# Mutational analysis of a nanobody against a Terriglobales cupin

The target was a cupin type-1 domain-containing protein from Terriglobales.

Target sequence: MKRLIPALALALASSFVAAQTGGITVWSKGMPPDGIKGKAEFGDHELSISHREKDGRAELHKTKADVMVIQSGTATLVSGGEVIDPVPTAPNEIQGSGIRNGTKRTVGPGDVIEIPIGVPHQFFLAPGTQITYVVVKVVKQP

Starting nanobody sequence (numbered sequentially): QVQLQESGGGLVQAGGSLRLSCAASGSIIGDRLAGWYRQAPGKQREFVAISSKKGANYAGSVKGRFTISRDNAKNTVYLQMNSLEPEDTAVYYCNVFVGAKDYWGQGTQVTVSA

Structure prediction before any mutation:
Amino acid sequence: MKRLIPALALALASSFVAAQTGGITVWSKGMPPDGIKGKAEFGDHELSISHREKDGRAELHKTKADVMVIQSGTATLVSGGEVIDPVPTAPNEIQGSGIRNGTKRTVGPGDVIEIPIGVPHQFFLAPGTQITYVVVKVVKQP
Amino acid sequence: QVQLQESGGGLVQAGGSLRLSCAASGSIIGDRLAGWYRQAPGKQREFVAISSKKGANYAGSVKGRFTISRDNAKNTVYLQMNSLEPEDTAVYYCNVFVGAKDYWGQGTQVTVSA
Repeated sequence: MKRLIPALALALASSFVAAQTGGITVWSKGMPPDGIKGKAEFGDHELSISHREKDGRAELHKTKADVMVIQSGTATLVSGGEVIDPVPTAPNEIQGSGIRNGTKRTVGPGDVIEIPIGVPHQFFLAPGTQITYVVVKVVKQP
Repeated sequence: QVQLQESGGGLVQAGGSLRLSCAASGSIIGDRLAGWYRQAPGKQREFVAISSKKGANYAGSVKGRFTISRDNAKNTVYLQMNSLEPEDTAVYYCNVFVGAKDYWGQGTQVTVSA
């Protein structure tokens, strides 16, 4: 029996908003609660878990800072510089094919990384490796 | 440095159109990010549109009505605003993002009357 992958009908940009008012949300063992498919949005911040098995795109967030906590795996993080071939992918969100004039560093479990608003960043992975990390995006305050 | 000059604002009735222009100084257009933000009275400045050489993106409230474009030879970014609504009334600011820093023009007033 062949399985169909229903890829196209779900592409619409719906971030899930946590429904709890006044309560906490626990991501047990770093796993998203049921009903969260990508990220949870709370107005002034967002929470997600990222998993990579391939190089990432260059990313730039014009209104959000990243706080990342590496849970497992390793990667090379390139940051700073300028995004190559920038493409606006959503309001205040830029991706690109690479970073020109960035600084490289290796990151691994237990590292806590802060990436200021507007700073390009990109992950590179050695073949056969992965990296998994918590991302908190802190939204620019007025 | 980068200096930006907006023009093309004014008073228009609902359903009408305006075209905003932003002339930039220096060597800027290439593959750099340029866009438009707006600020209505009593509100925070909000995103309207942004472009690069490779594409553009829009706020949901203006998608389908506004079109950003650029003319690299003239170092100019445009915002074509169609089907204007009173809720579009605001000061519109040109923005260029270079080296992790936002540059802003002085703004041009757009007023849409019912």

All structures and binding effects described here were predicted computationally, and none was measured.

## 1. K54V, G55A and N57A

In the binder's CDR2, K54 lay against target D85 and V87, and G55 grazed target P88. Binder N57 contacted target P88 and A90 and hydrogen-bonded to the T89 backbone. The triple mutant came out behind in the prediction and was discarded. Its contacts could not be modelled reliably, and no single mutation could be blamed.

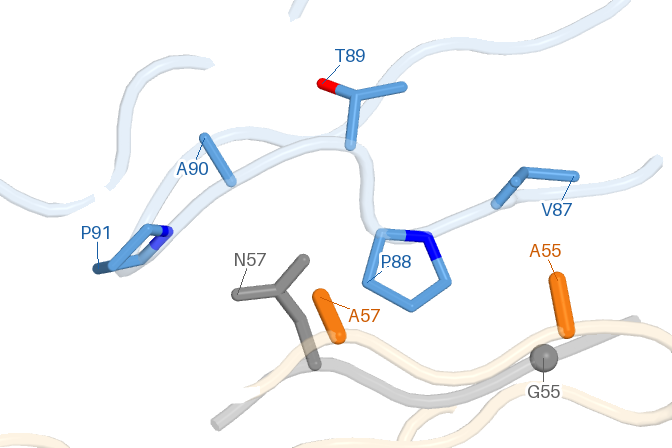
Binder N57A and G55A beside target V87 to P91, with old side chains gray, new ones orange and target residues blue. Throughout, dashed lines are the polar contacts of just the one model drawn; a bond that most other predictions lack is treated as absent in the text.

## 2. G55A, A56T and N57A

G55A and N57A were next combined with a mutation of binder A56, which lightly touched target P88. The modelled interface deteriorated relative to the parent sequence. No dependable binding geometry emerged, and the individual effects could not be separated.

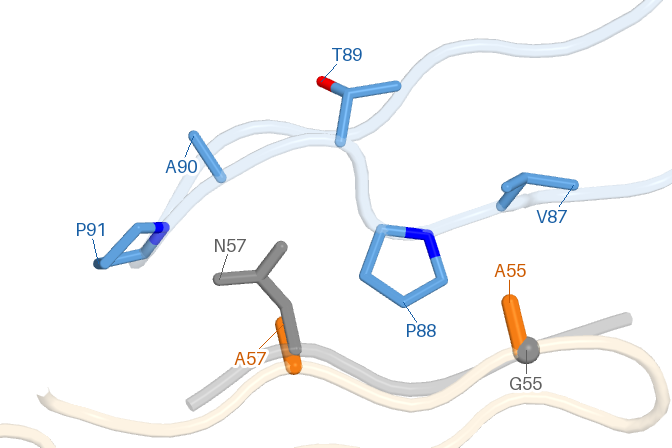
Binder N57A and G55A near target V87, P88, T89 and A90.

## 3. Y58T

Binder Y58 made only glancing contact with target P91. Threonine left predicted binding essentially unchanged, and the parent sequence was retained. T58 had no persistent target contact, suggesting that the aromatic ring had contributed little.

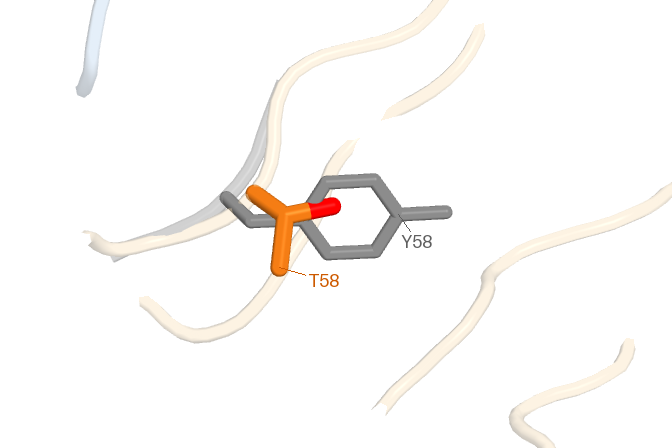
Binder Y58T, with no target residue close enough to be drawn.

## 4. G55A

Binder G55, marginally in contact with target P88, was now mutated alone. The change was expected to reduce affinity, and the mutant's placement was uncertain. Glycine may permit a backbone conformation or close approach that alanine hinders, which could also have affected the first two mutants.

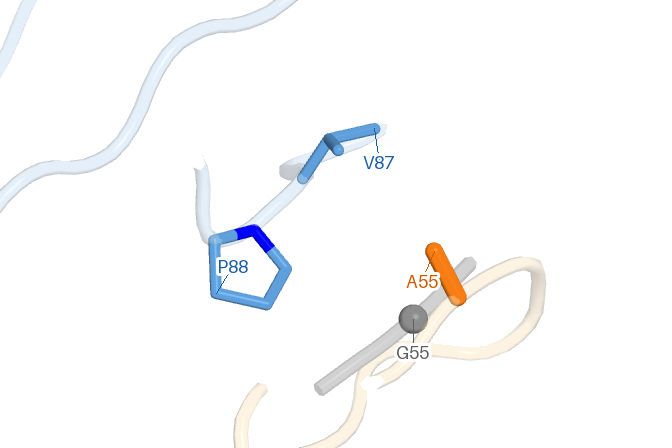
Binder G55A beside target V87 and P88.

## 5. N57L

Leucine replaced binder N57, which rested on target P88 and A90 and hydrogen-bonded to the T89 backbone. This mutant fell behind the parent sequence in the prediction. Its contacts were unresolved, but the bulkier leucine may have given up the hydrogen bond without fitting well enough to compensate.

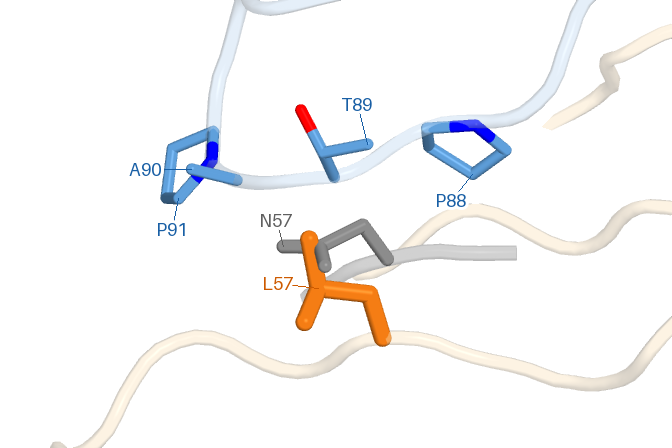
Binder N57L beside target P88, T89, A90 and P91.

## 6. L33K

Binder L33, in CDR1, sat against target P86 and I94. With lysine there, the modelled interface deteriorated sharply, and no reliable complex was obtained. The likely cause was the cost of burying a charge against a hydrophobic patch.

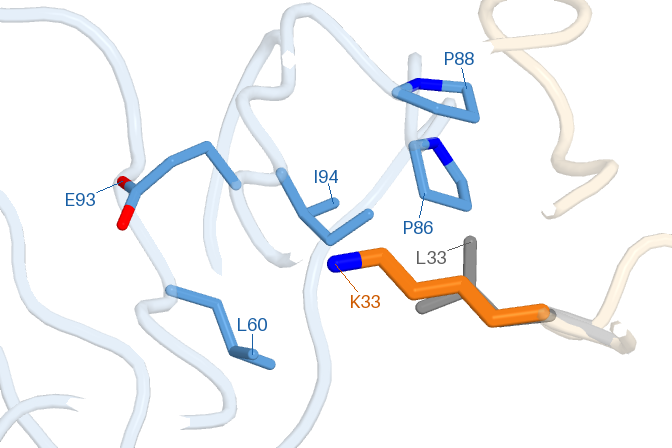
Binder L33K, laid onto the parent's pose, near target L60, P86, P88, E93 and I94.

## 7. D31N

Binder D31, a CDR1 residue touching target P86, was exchanged for its neutral amide counterpart. Reduced affinity was expected for this mutant, whose binding mode remained unclear. The similar shapes of the two residues pointed to a role for charge, but a contact with proline did not explain one.

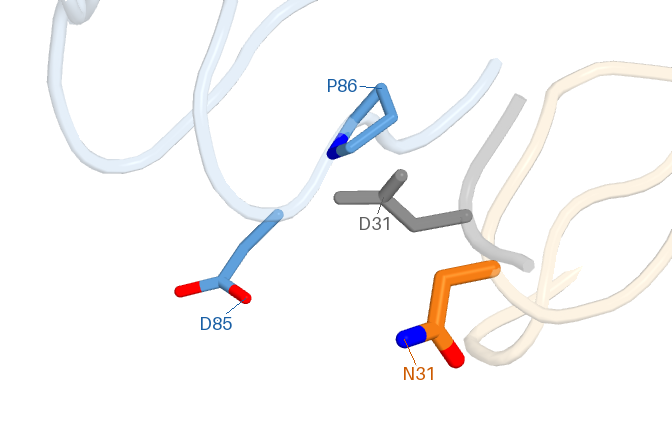
Binder D31N beside target D85 and P86.

## 8. K54T, A56T and N57S

Small hydroxyl-bearing residues replaced binder K54, A56 and N57, which together lay along target D85 and V87 to A90. The prediction put this mutant far behind the parent sequence. New contacts could not be assigned. Shortening positions 54 and 57 together may have weakened CDR2 packing, although A56T could also have contributed.

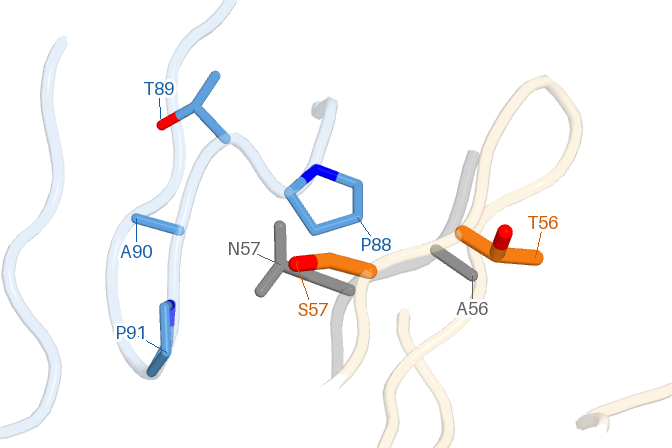
Binder N57S and A56T near target P88 to P91.

## 9. K54V, N57S and K101R

This mutant altered binder K54, next to target D85 and V87, and binder N57, next to target P88 to A90. It also changed K101 in CDR3, which had no stable target contact. The combination was expected to reduce affinity substantially. The nanobody could not be positioned with confidence, and disrupted CDR2 contacts were a plausible but unisolated cause.

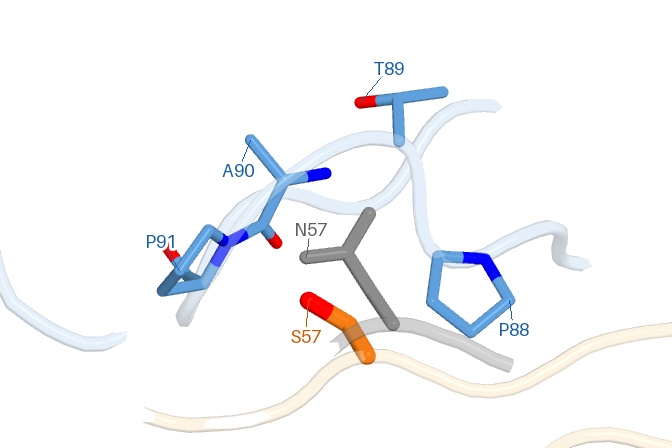
Binder N57S near target P88, T89, A90 and P91.

## 10. S52Y, N57Y and N95I

Each replaced binder residue formed a hydrogen bond with the target: S52 to the P86 backbone, N57 to the T89 backbone and N95 to K62. The modelled interface deteriorated severely, leaving no trustworthy geometry. The tyrosines may have crowded the target backbone, while isoleucine could not accept a hydrogen bond from lysine.

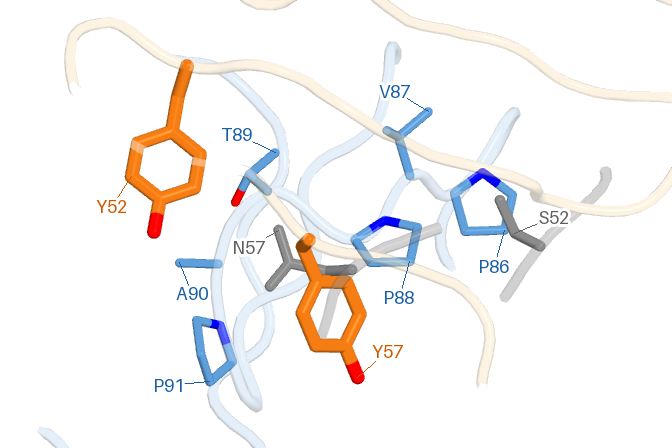
Binder N57Y and S52Y along target P86 to P91.

## 11. N95H

Histidine replaced binder N95, the CDR3 residue hydrogen-bonded to target K62. The mutant came out far behind in the prediction, with its contacts undetermined. Histidine can also accept hydrogen bonds, so the difficulty may have been accommodating its larger ring beside the lysine.

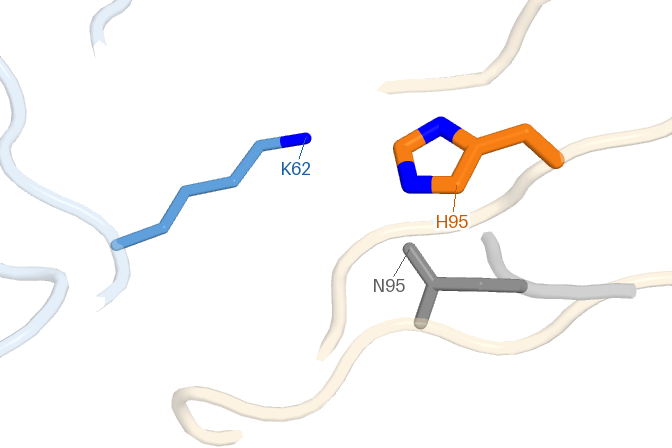
Binder N95H beside target K62.

## 12. K54E

This mutation reversed the charge of binder K54, which lay against target D85 and V87. A large reduction in affinity was expected. Although the complex was poorly defined, repulsion between glutamate and target D85 was a reasonable explanation. Loss of the positive charge may also have affected the earlier K54V and K54T mutants.

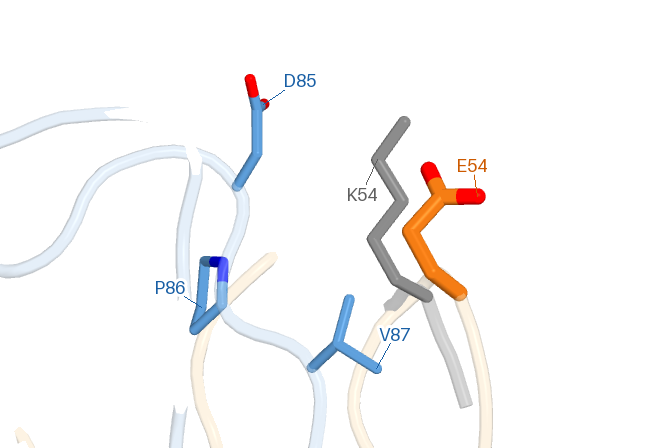
Binder K54E near target D85, P86 and V87.

## 13. N57Y

Tyrosine was introduced alone at binder N57, facing target P88, T89 and A90. The modelled interface deteriorated, and the starting nanobody remained the parent sequence. No convincing arrangement was found. As with leucine, a larger side chain probably fitted poorly so close to the target strand.

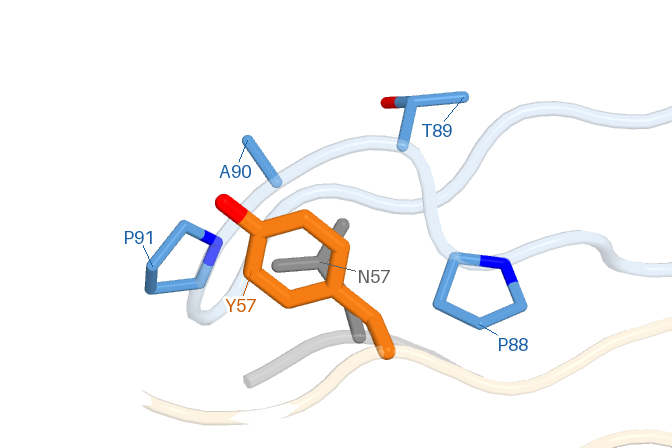
Binder N57Y beside target P88 to P91.

## 14. I50M

Binder I50, in CDR2, rested on target P88. The methionine mutant came out far ahead in the prediction and became the parent sequence.

M50 still contacted P88. Elsewhere, packing was lost between binder F47 and target N92, binder S52 and target P86, and binder F97 and target G118. The contacts alone therefore did not explain the gain, though flexible, unbranched methionine may have fitted the proline ring better than β-branched isoleucine.

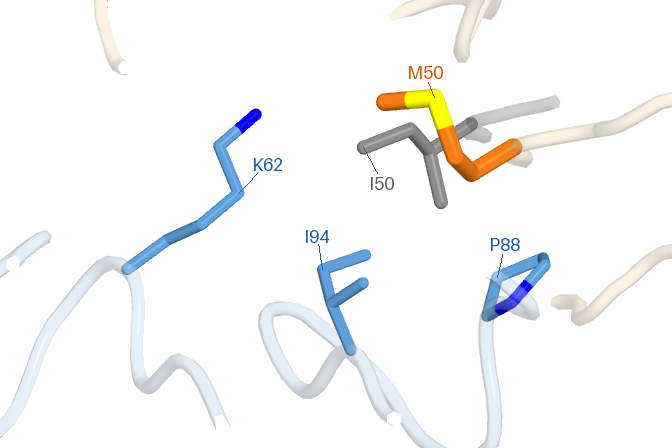
Binder I50M near target K62, P88 and I94.

## 15. G30S, N57A and A100V

Three mutations were added to the I50M parent sequence. Binder G30 had no persistent target contact, N57 met target P88, A90 and the T89 backbone, and binder A100 brushed target G118. The modelled interface improved greatly, and all three mutations were kept.

S30 formed no stable contact. A57 stayed against target P88 and A90 without the hydrogen bond, and V100 reached target P120. Binder L33, F47 and F97 gained contacts with target V87, N92 and I94, respectively. Binder S52 and N95 lost their hydrogen bonds, and K54 no longer touched target D85.

Better nonpolar packing may have outweighed the lost polar contacts, although no mutation could be credited individually. N57A had also appeared in mutants 1 and 2, but both lacked I50M and carried G55A, which was unfavorable alone.

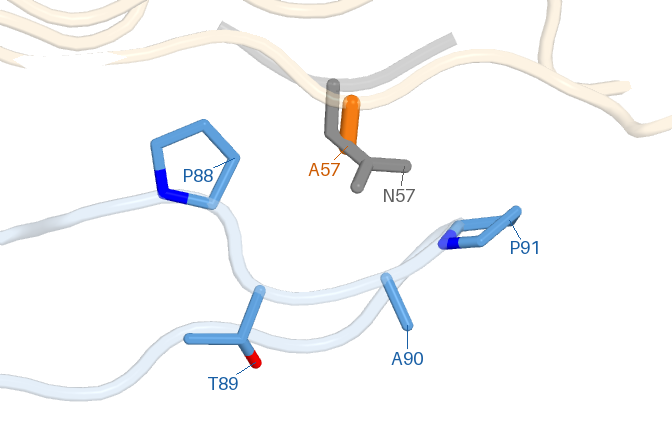
Binder N57A beside target P88, T89, A90 and P91.

## Best design and target preferences

The best design carried G30S, I50M, N57A and A100V. It came out far ahead of the starting nanobody in the prediction, with a confidently modelled interface.

Final sequence: QVQLQESGGGLVQAGGSLRLSCAASGSIISDRLAGWYRQAPGKQREFVAMSSKKGAAYAGSVKGRFTISRDNAKNTVYLQMNSLEPEDTAVYYCNVFVGVKDYWGQGTQVTVSA

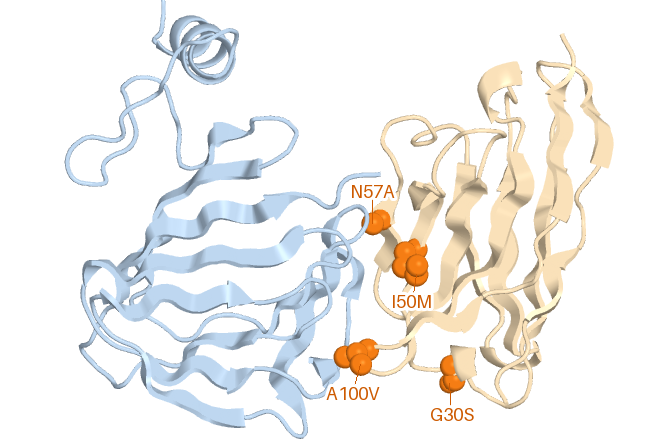
The final complex, with the target pale blue, the binder pale orange and side chains that differ from the start as orange spheres.

The predictions favored nonpolar side chains fitted closely to the target's proline-rich surface. Binder L33 covered target P86, V87, P88 and I94, while flexible M50 and small A57 converged on P88, with A57 also meeting A90. In CDR3, aromatic F97 lay against target L60, K62 and I94, and compact V100 against P120. Framework F47 contacted target P91 and N92, and framework Q44 touched P142. The polar anchors, neither tested by mutation, were a hydrogen bond from binder Y37 to target N92 and a salt bridge from binder D102 to target K62.

In the starting background, the predictions disfavored a positive charge at binder position 33, a negative charge at 54 and bulky residues at 57. They also favored keeping D31, G55 and N95 over the replacements tried, even though these were not among the final interface's main contacts.